What a Binder Needs Against a Dabb Family Protein

We start with the target, a Dabb family protein from a Chloroflexaceae bacterium; the sequence shown may be one domain of it.

Target sequence: MIRHMVLFRRHPDASDHQIAALLAMLRKLPETIPEIRSFEVANDEVGSDRSATFGLLSHFDDMAALRRYQEHPDHQAVVAHIRVLTEWSRTWDYTVETSESSETCDA

Against it we set a minibinder of 90 residues.

Starting design: SSEEERRKERMARRAEREFRRALRDYARTARERGERPSEGYLEALMRNHLKNFVILLKASGFSDEEVRRRYEEHRRRMKALVRRLLAEQQ

Modelled complex:
């Protein structure tokens, strides 16, 4: 499984409404892109000088699935929108083991 | 015009540039792989970019009339760009 993480810094001229609309657009990508196994978008809550503005955390079956996602026209349209509204983005992509969460069942 | 109006204008112009750049980047990447840019893919990108341009302008607070005017101008330019990119098969 591939974990795809991205951090974004908003553009100084972007409005709060524009950022909210962008986050809503990102959250809809799983509706049309079947390669997405999980997709979380969240605002940063600390707001320090080192903080990004918002980010995403997502998972894909493998590198080929990640590439199909990245090439999907719905994703590419959102990428262009991101470039309008952000100063920078940084990605971090790596393989994670399919973790099996062992819940302790209290009997 | 106010500072807020100047910020709205800067973002609208930036959106136009970035959406056109995205079409050029796709066509360039396809050519670098020895492929022809797909007409269907370019049209899908253009359609999505035009929809997103409206969203961005509305979120900037432009009036409905101004959104419509900017949309029609941008649509015209995007269609011309798609035709040019398809004709530049290399």

How does this design sit? Its first two helices do the touching. On helix 1, Arg10 forms a salt bridge with the target's Asp13, Asp25 pairs with Arg83, and Arg33 pairs with Glu71. Between them, Met11, Arg14, Glu18 and Phe19 lie along a patch around the target's Val84. On helix 2, Tyr41 and Asn48 meet the target's Glu71, Pro73 and Asp74, Asn52 reaches Ala77 and His81, and Leu56, Ala59 and Ser60 lie near Gln18. Every structure and every binding outcome here comes from computation; none was measured at the bench.

If A22F, Y41M, N48Q and A59P were made together, would you call the result a stronger or weaker binder?

Prediction: Weaker, plainly so, and the starting design remains the best design so far. On helix 1, Phe22 gains contact with the target's Gln76, Val79, Ala80 and Arg83, where Ala22 hardly reached. On helix 2, Met41 loses everything Tyr41 had: a hydrogen bond to the backbone of Glu71 and packing against Glu71 and Pro73. Gln48 drops the hydrogen bond to Asp74, and Pro59 loses its backbone hydrogen bond to Ser15. The emptied contact at 41 may be part of the cost, but four edits moved at once.

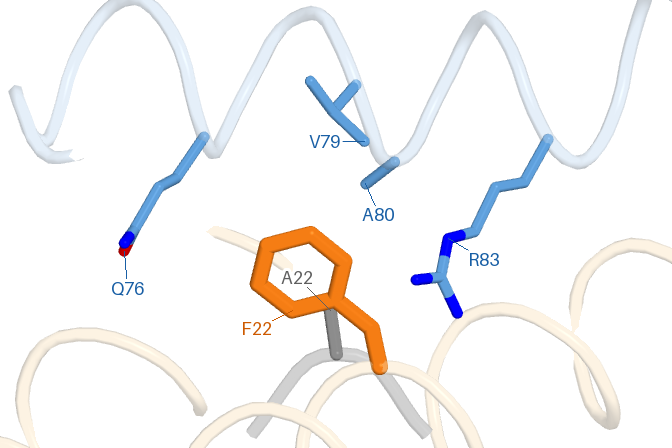
A22F, with the old side chain in gray, the new one in orange and the target's Gln76, Val79, Ala80 and Arg83 in blue. These views use one predicted model apiece and draw its polar contacts as dashes; the description keeps to bonds found in a majority of the models.

True or false: the helix 2 edits Y41W, A44V, L56I and A59P would cost the binder some of its binding to the target.

Prediction: False; binding is about the same, so the best design so far stands. Trp41 loses the hydrogen bond to Glu71's backbone but still lies against the target's Pro73. Val44 touches Pro73 only lightly. Ile56 keeps its contacts with His81 and Val84 and its backbone hydrogen bond to Gln18, while Pro59 nearly lets go of His17 and Gln18. Perhaps the large aromatic ring on Pro73 helps offset the losses, though this mutant cannot isolate it.

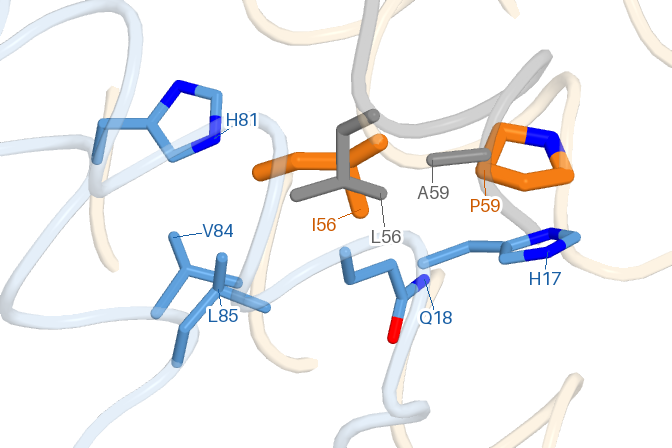
L56I and A59P, with the target's His17, Gln18, His81, Val84 and Leu85.

Would the helix 1 edits R14K, A15D, D25S and R33Q make the binder better?

Prediction: Probably not; it looks far worse, and the edits are dropped. Arg14 had touched the target's His11 and Val84 and hydrogen-bonded to the backbone of Arg83 and Val84; Lys14 has no lasting contact. Asp15 loses Ala15's place on Val84. Ser25 and Gln33 are uncharged, so the salt bridges to Arg83 and Glu71 are gone, a likely part of the loss. The binder also settles in a different pose, so the blame cannot be divided.

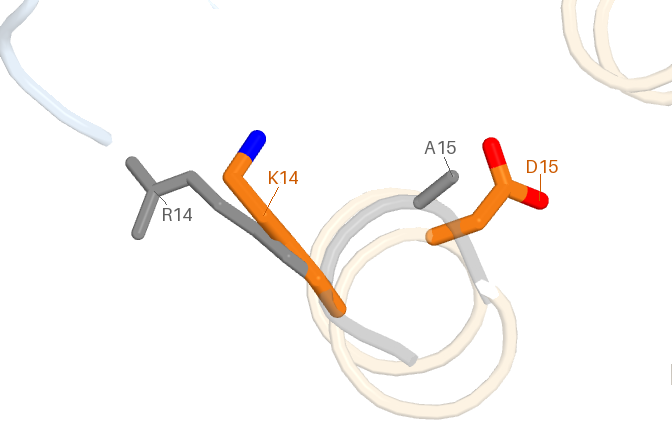
R14K and A15D, with the old binder laid onto the new pose and no target residue close enough to be drawn.

Compare the S60N variant with the best design so far: which binds the target more tightly?

Prediction: Neither; they look equivalent, and Ser60 stays. Near the end of helix 2, Ser60 hydrogen-bonds to the target's Gln18. Asn60 still rests against Gln18 but without that bond, and Tyr41 loses its packing on Glu71. Both side chains are small and polar, which may be why the swap matters so little.

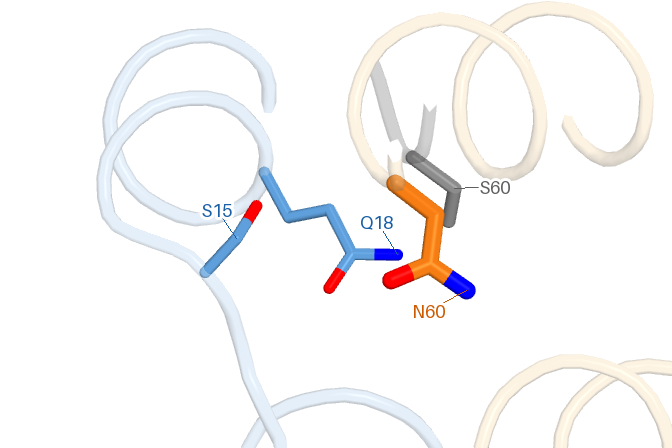
S60N, with the target's Ser15 and Gln18.

What does N52I do to the binder's affinity for the target?

Prediction: Nothing meaningful; affinity holds about steady, and Asn52 is kept for now. In the middle of helix 2, Asn52 touches the target's Met25 and His81 and hydrogen-bonds to the backbone of Ala77. Ile52 gives up that bond and packs against all three residues instead. The likely reading is an even trade of a polar contact for a greasy one.

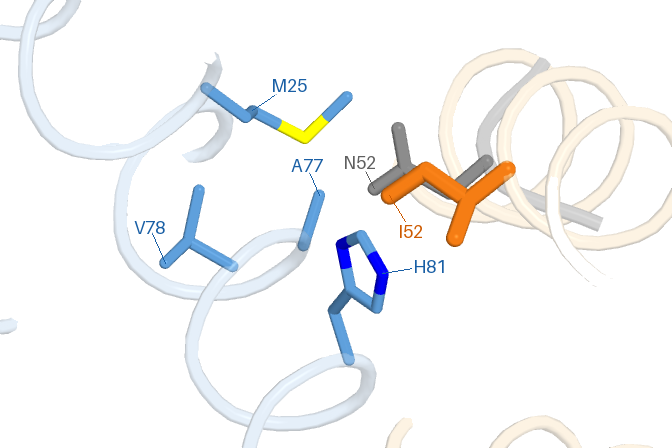
N52I, with the target's Met25, Ala77, Val78 and His81.

Would R14M tighten or loosen the grip on the target?

Prediction: Loosen it, and the mutant is set aside. This helix 1 edit stands alone, so the loss belongs to it. Met14 still lies on the target's Val84, but the contact with His11 and the hydrogen bonds to the backbone of Arg83 and Val84 vanish; Phe19 also comes away from Val84. Methionine is nonpolar and cannot replace arginine's hydrogen bonds, which probably explains the drop.

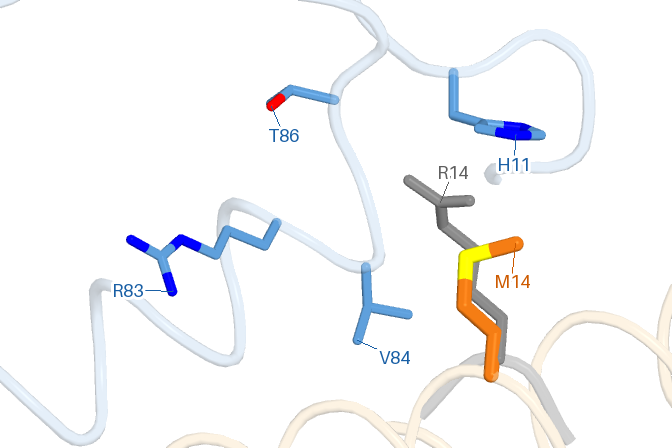
R14M, with the target's His11, Arg83, Val84 and Thr86.

If R7D, E18L and Y41F were made, would you call the result a stronger or weaker binder?

Prediction: Weaker, by a large margin, so none of the three is carried forward. Near the start of helix 1, Arg7 lay against the target's Asp13; Asp7 puts a second negative charge beside it, a probable source of repulsion. Leu18 keeps Glu18's contacts with Arg83 and Val84. On helix 2, Phe41 touches Pro73 and Gln76 but lacks Tyr41's hydrogen bond to Glu71's backbone. The shares of the three edits remain unknown.

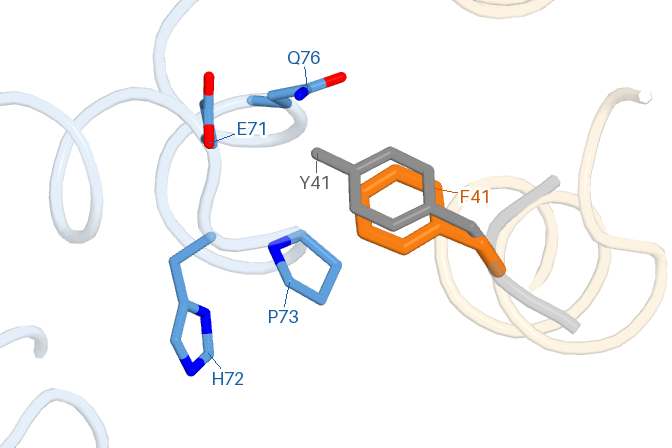
Y41F, with the target's Glu71, His72, Pro73 and Gln76.

True or false: R10Q, F19N, A22S and N52D would together cost the binder some of its binding.

Prediction: True, binding is lost, and the best design so far is unchanged. On helix 1, Gln10 has no charge with which to hold the target's Asp13, and Asn19 only grazes Ala80 and His81, where Phe19 had packed on both and on Val84. Ser22 makes only slight contact with Gln76. On helix 2, Asp52 keeps Met25 and His81 but loses the hydrogen bond to Ala77's backbone. The missing salt bridge at 10 may contribute, though no edit is isolated.

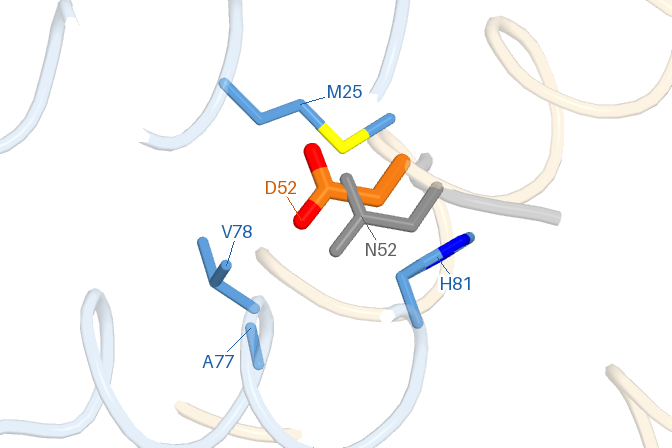
N52D, with the target's Met25, Ala77, Val78 and His81.

Would E18D make the binder better?

Prediction: Probably not; it looks far worse, and Glu18 stays. Midway along helix 1, Glu18 packs against the target's Arg83 and Val84. Asp18 carries the same negative charge on a shorter side chain, so charge alone does not account for the fall. The model gives no trustworthy placement for this mutant, so its contacts cannot explain the result.

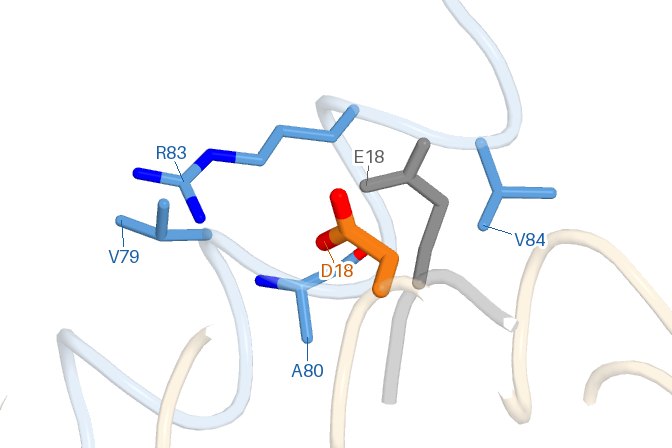
E18D, with the target's Val79, Ala80, Arg83 and Val84.

Compare the variant carrying S2G, F19Y and H74F with the best design so far: which binds the target more tightly?

Prediction: The variant, by a plain margin, and all three edits are carried forward. Positions 2, on helix 1, and 74, on helix 3, have no lasting contact with the target before or after. Tyr19 keeps Phe19's packing on Ala80, His81 and Val84 and adds a hydrogen bond to His81. That added polar contact may help, even though Asp25's salt bridge with Arg83 and Ala59's backbone hydrogen bond to Ser15 disappear. The three edits were not tested apart.

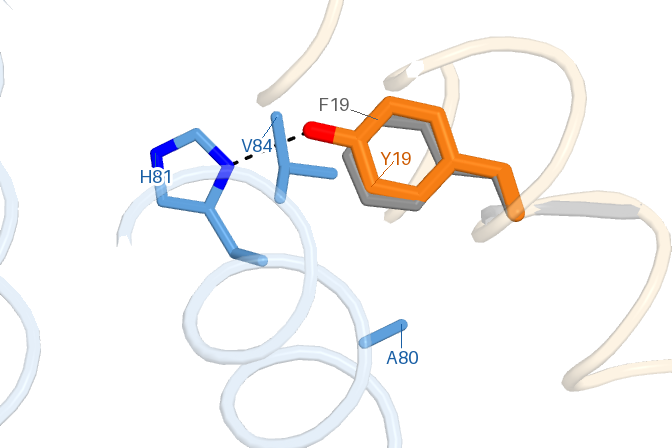
F19Y, with the target's Ala80, His81 and Val84.

What do E18L, R33E, N52S and I55V, made together, do to the binder's affinity for the target?

Prediction: They lower it, and the best design so far keeps its own residues. On helix 1, Leu18 holds the same contacts as Glu18, but Glu33 loses Arg33's salt bridge with the target's Glu71, since both are now negative; that may be one cost. On helix 2, Ser52 hydrogen-bonds to His81 but leaves Met25, and Val55 moves from light contact with Ala21 and Met25 to packing on His81. Tyr19 loses its hydrogen bond to His81. The blame stays shared.

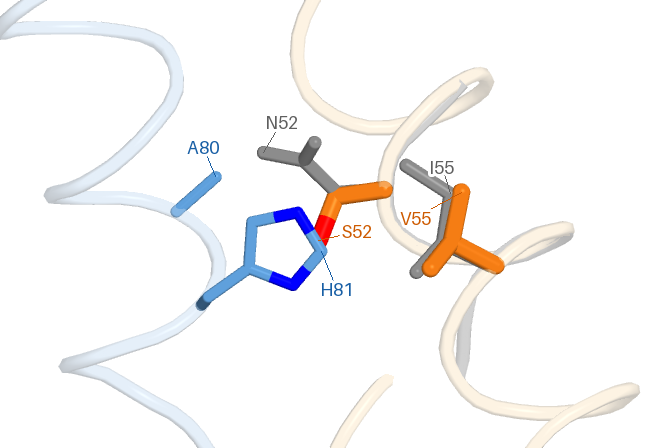
N52S and I55V, with the old binder laid onto the new pose and the target's Ala80 and His81.

Would R14V, Y41W, L45F and L56F tighten or loosen the grip on the target?

Prediction: Loosen it, badly, and the edits are dropped. On helix 1, Val14 keeps the target's Val84 but loses His11 and the backbone hydrogen bonds to Arg83 and Val84. On helix 2, Trp41 keeps its hydrogen bond to Glu71's backbone, Phe45 exchanges Pro73 for Ala77, and Phe56 gains Val84 and Leu85 while losing its backbone hydrogen bond to Gln18. The nonpolar residue at 14 again cannot make arginine's hydrogen bonds, which may account for some of the damage.

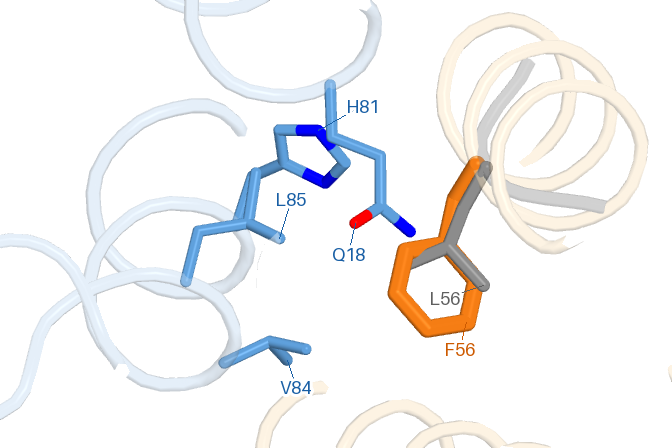
L56F, with the target's Gln18, His81, Val84 and Leu85.

If R10F, R21E and L56Y were made, would you call the result a stronger or weaker binder?

Prediction: Weaker, and far so; the best design so far holds. On helix 1, Phe10 barely meets His11 and Asp13, where Arg10 had a salt bridge with Asp13. Glu21 removes a positive charge that sat near the target's own Arg83, yet finds no lasting contact. On helix 2, Tyr56 touches Gln18, His81 and Leu85 but lacks Leu56's backbone hydrogen bond to Gln18. Losing the charge pair at 10 is a plausible factor, not a proven one.

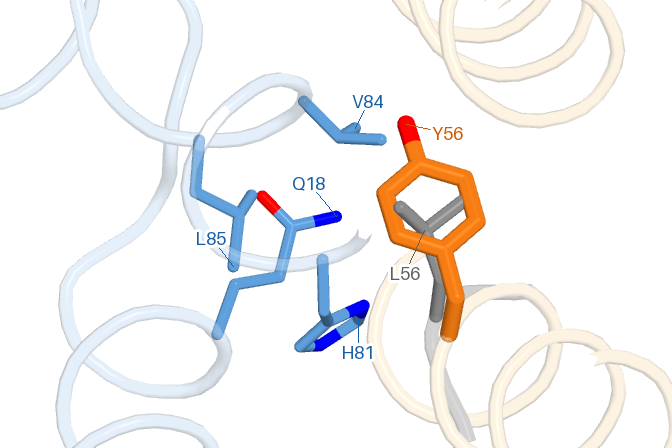
L56Y, with the target's Gln18, His81, Val84 and Leu85.

True or false: A15Y, L45F, N48Q and I55M would cost the binder some of its binding.

Prediction: True; a large loss is expected, and the four edits are discarded. Ala15, on helix 1, sits against the target's Val84. On helix 2, Leu45 lies on Pro73 and Gln76, Asn48 on Ala77, and Ile55 lightly on Ala21 and Met25. Tyrosine is far bulkier than alanine and may not fit at 15, but the new placement is too uncertain for the contacts to settle the matter.

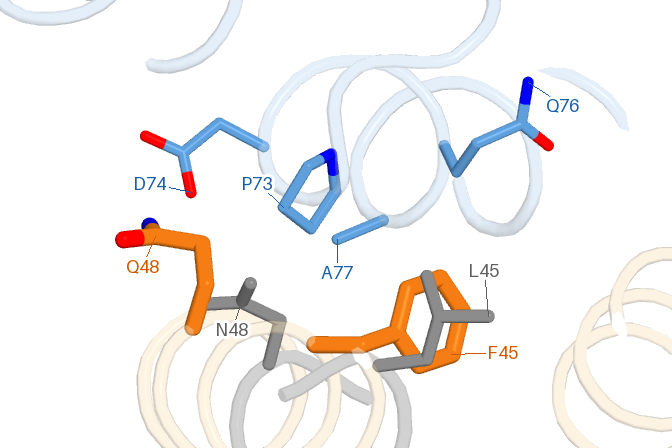
L45F and N48Q, with the target's Pro73, Asp74, Gln76 and Ala77.

Would H49L make the binder better?

Prediction: Probably, yes, by a plain margin, and Leu49 joins the best design so far. Here a single helix 2 edit earns the credit. His49 and Leu49 both pack on the target's Ala77, but leucine is nonpolar, as alanine is, which probably suits the spot. Elsewhere, Leu45 also reaches Ala77 and Asp25 regains its salt bridge with Arg83, while Leu56 loses its backbone hydrogen bond to Gln18.

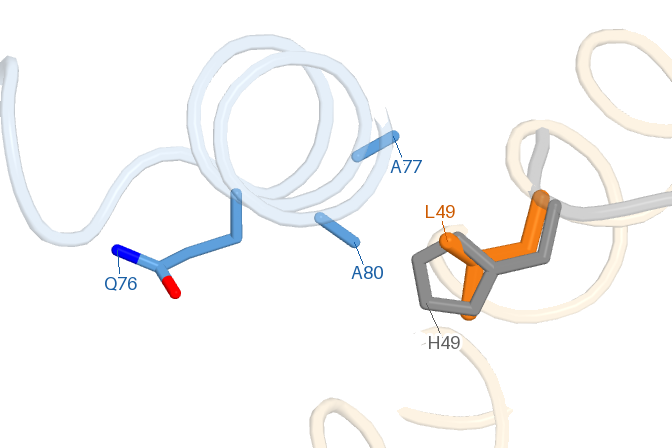
H49L, with the target's Gln76, Ala77 and Ala80.

Compare the variant carrying M11I, T29R, N48S and N52I with the best design so far: which binds the target more tightly?

Prediction: The variant, plainly, and all four edits are kept. On helix 1, Ile11 holds the same Asp13, Val84 and Leu85 as Met11, and Arg29 just grazes Gln76. On helix 2, Ser48 keeps the hydrogen bond to Asp74 but leaves Ala77. Ile52 loses Asn52's hydrogen bond to Ala77's backbone and packs on Met25, Ala77, Val78 and His81. This wider nonpolar contact may help, though N52I alone looked neutral earlier. Arg33's salt bridge with Glu71 is lost, evidently at a bearable price.

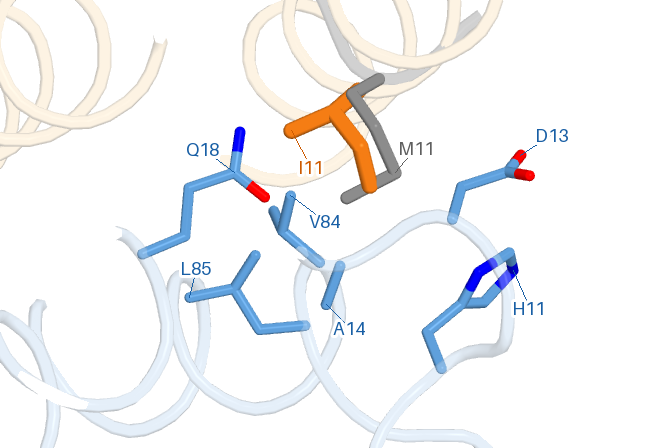
M11I, with the target's His11, Asp13, Ala14, Gln18, Val84 and Leu85.

What do the helix 1 edits I11F, R14H and R21Q do to the binder's affinity for the target?

Prediction: Nothing meaningful; affinity stays about level, and the best design so far is left as it is. Phe11 adds Ala14 to the contacts Ile11 had. His14 still touches Val84 but loses the hydrogen bonds to the backbone of Arg83 and Val84, and Gln21 gives up a faint touch on Arg83. Arg7 and Tyr19 each lose packing, and Asp25 loses its salt bridge. The larger ring at 11 may make up for some of this, but the edits cannot be separated.

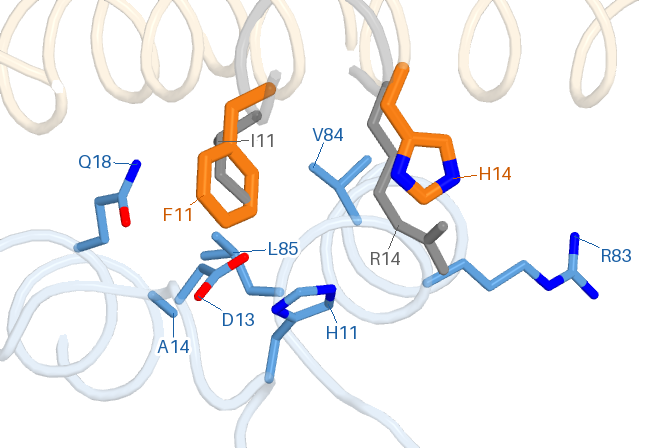
I11F and R14H, with the target's His11, Asp13, Ala14, Gln18, Arg83, Val84 and Leu85.

The overall best is therefore the design carrying S2G, M11I, F19Y, T29R, N48S, H49L, N52I and H74F. It is predicted to bind far better than the starting design, and its modelled interface is confident.

Final design: SGEEERRKERIARRAEREYRRALRDYARRARERGERPSEGYLEALMRSLLKIFVILLKASGFSDEEVRRRYEEFRRRMKALVRRLLAEQQ

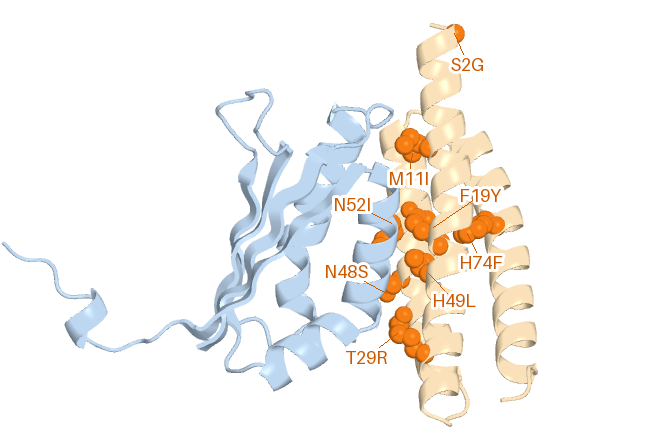
The whole final complex, with the target in pale blue, the binder in pale orange and the side chains that differ from the start as orange spheres.

What, then, does this target want from a binder? The predictions favor positive charge on helix 1 facing the target's Asp13: Arg10 keeps its salt bridge and Arg7 lies close by, and every mutant that replaced either one fell, though always in company. They favor arginine at 14, which can hydrogen-bond to the backbone of Arg83 and Val84; methionine alone is worse, while histidine passed only within a neutral group. Glutamate at 18 deserves care, since shortening it to aspartate alone is very costly, and leucine appeared only in losing groups.

Around the target's Val84 and His81, a nonpolar side chain at 11 and an aromatic one at 19 look suitable, with tyrosine offering a hydrogen bond as well. On helix 2, leucine at 49 is the clearest gain, set against Ala77. Isoleucine at 52 is acceptable alone and belongs to a winning group; aspartate and serine there came only with losses. A small polar residue at 48 can keep the bond to Asp74, and Tyr41 serves Glu71 and Pro73 well, though tryptophan was tolerated once.

What is best avoided? The predictions speak against negative charge near Asp13 and, more tentatively, against aromatic rings at 45 and 56, which appeared only in mutants that fell far. Arg33's salt bridge with Glu71 seems dispensable, since the best design does without it.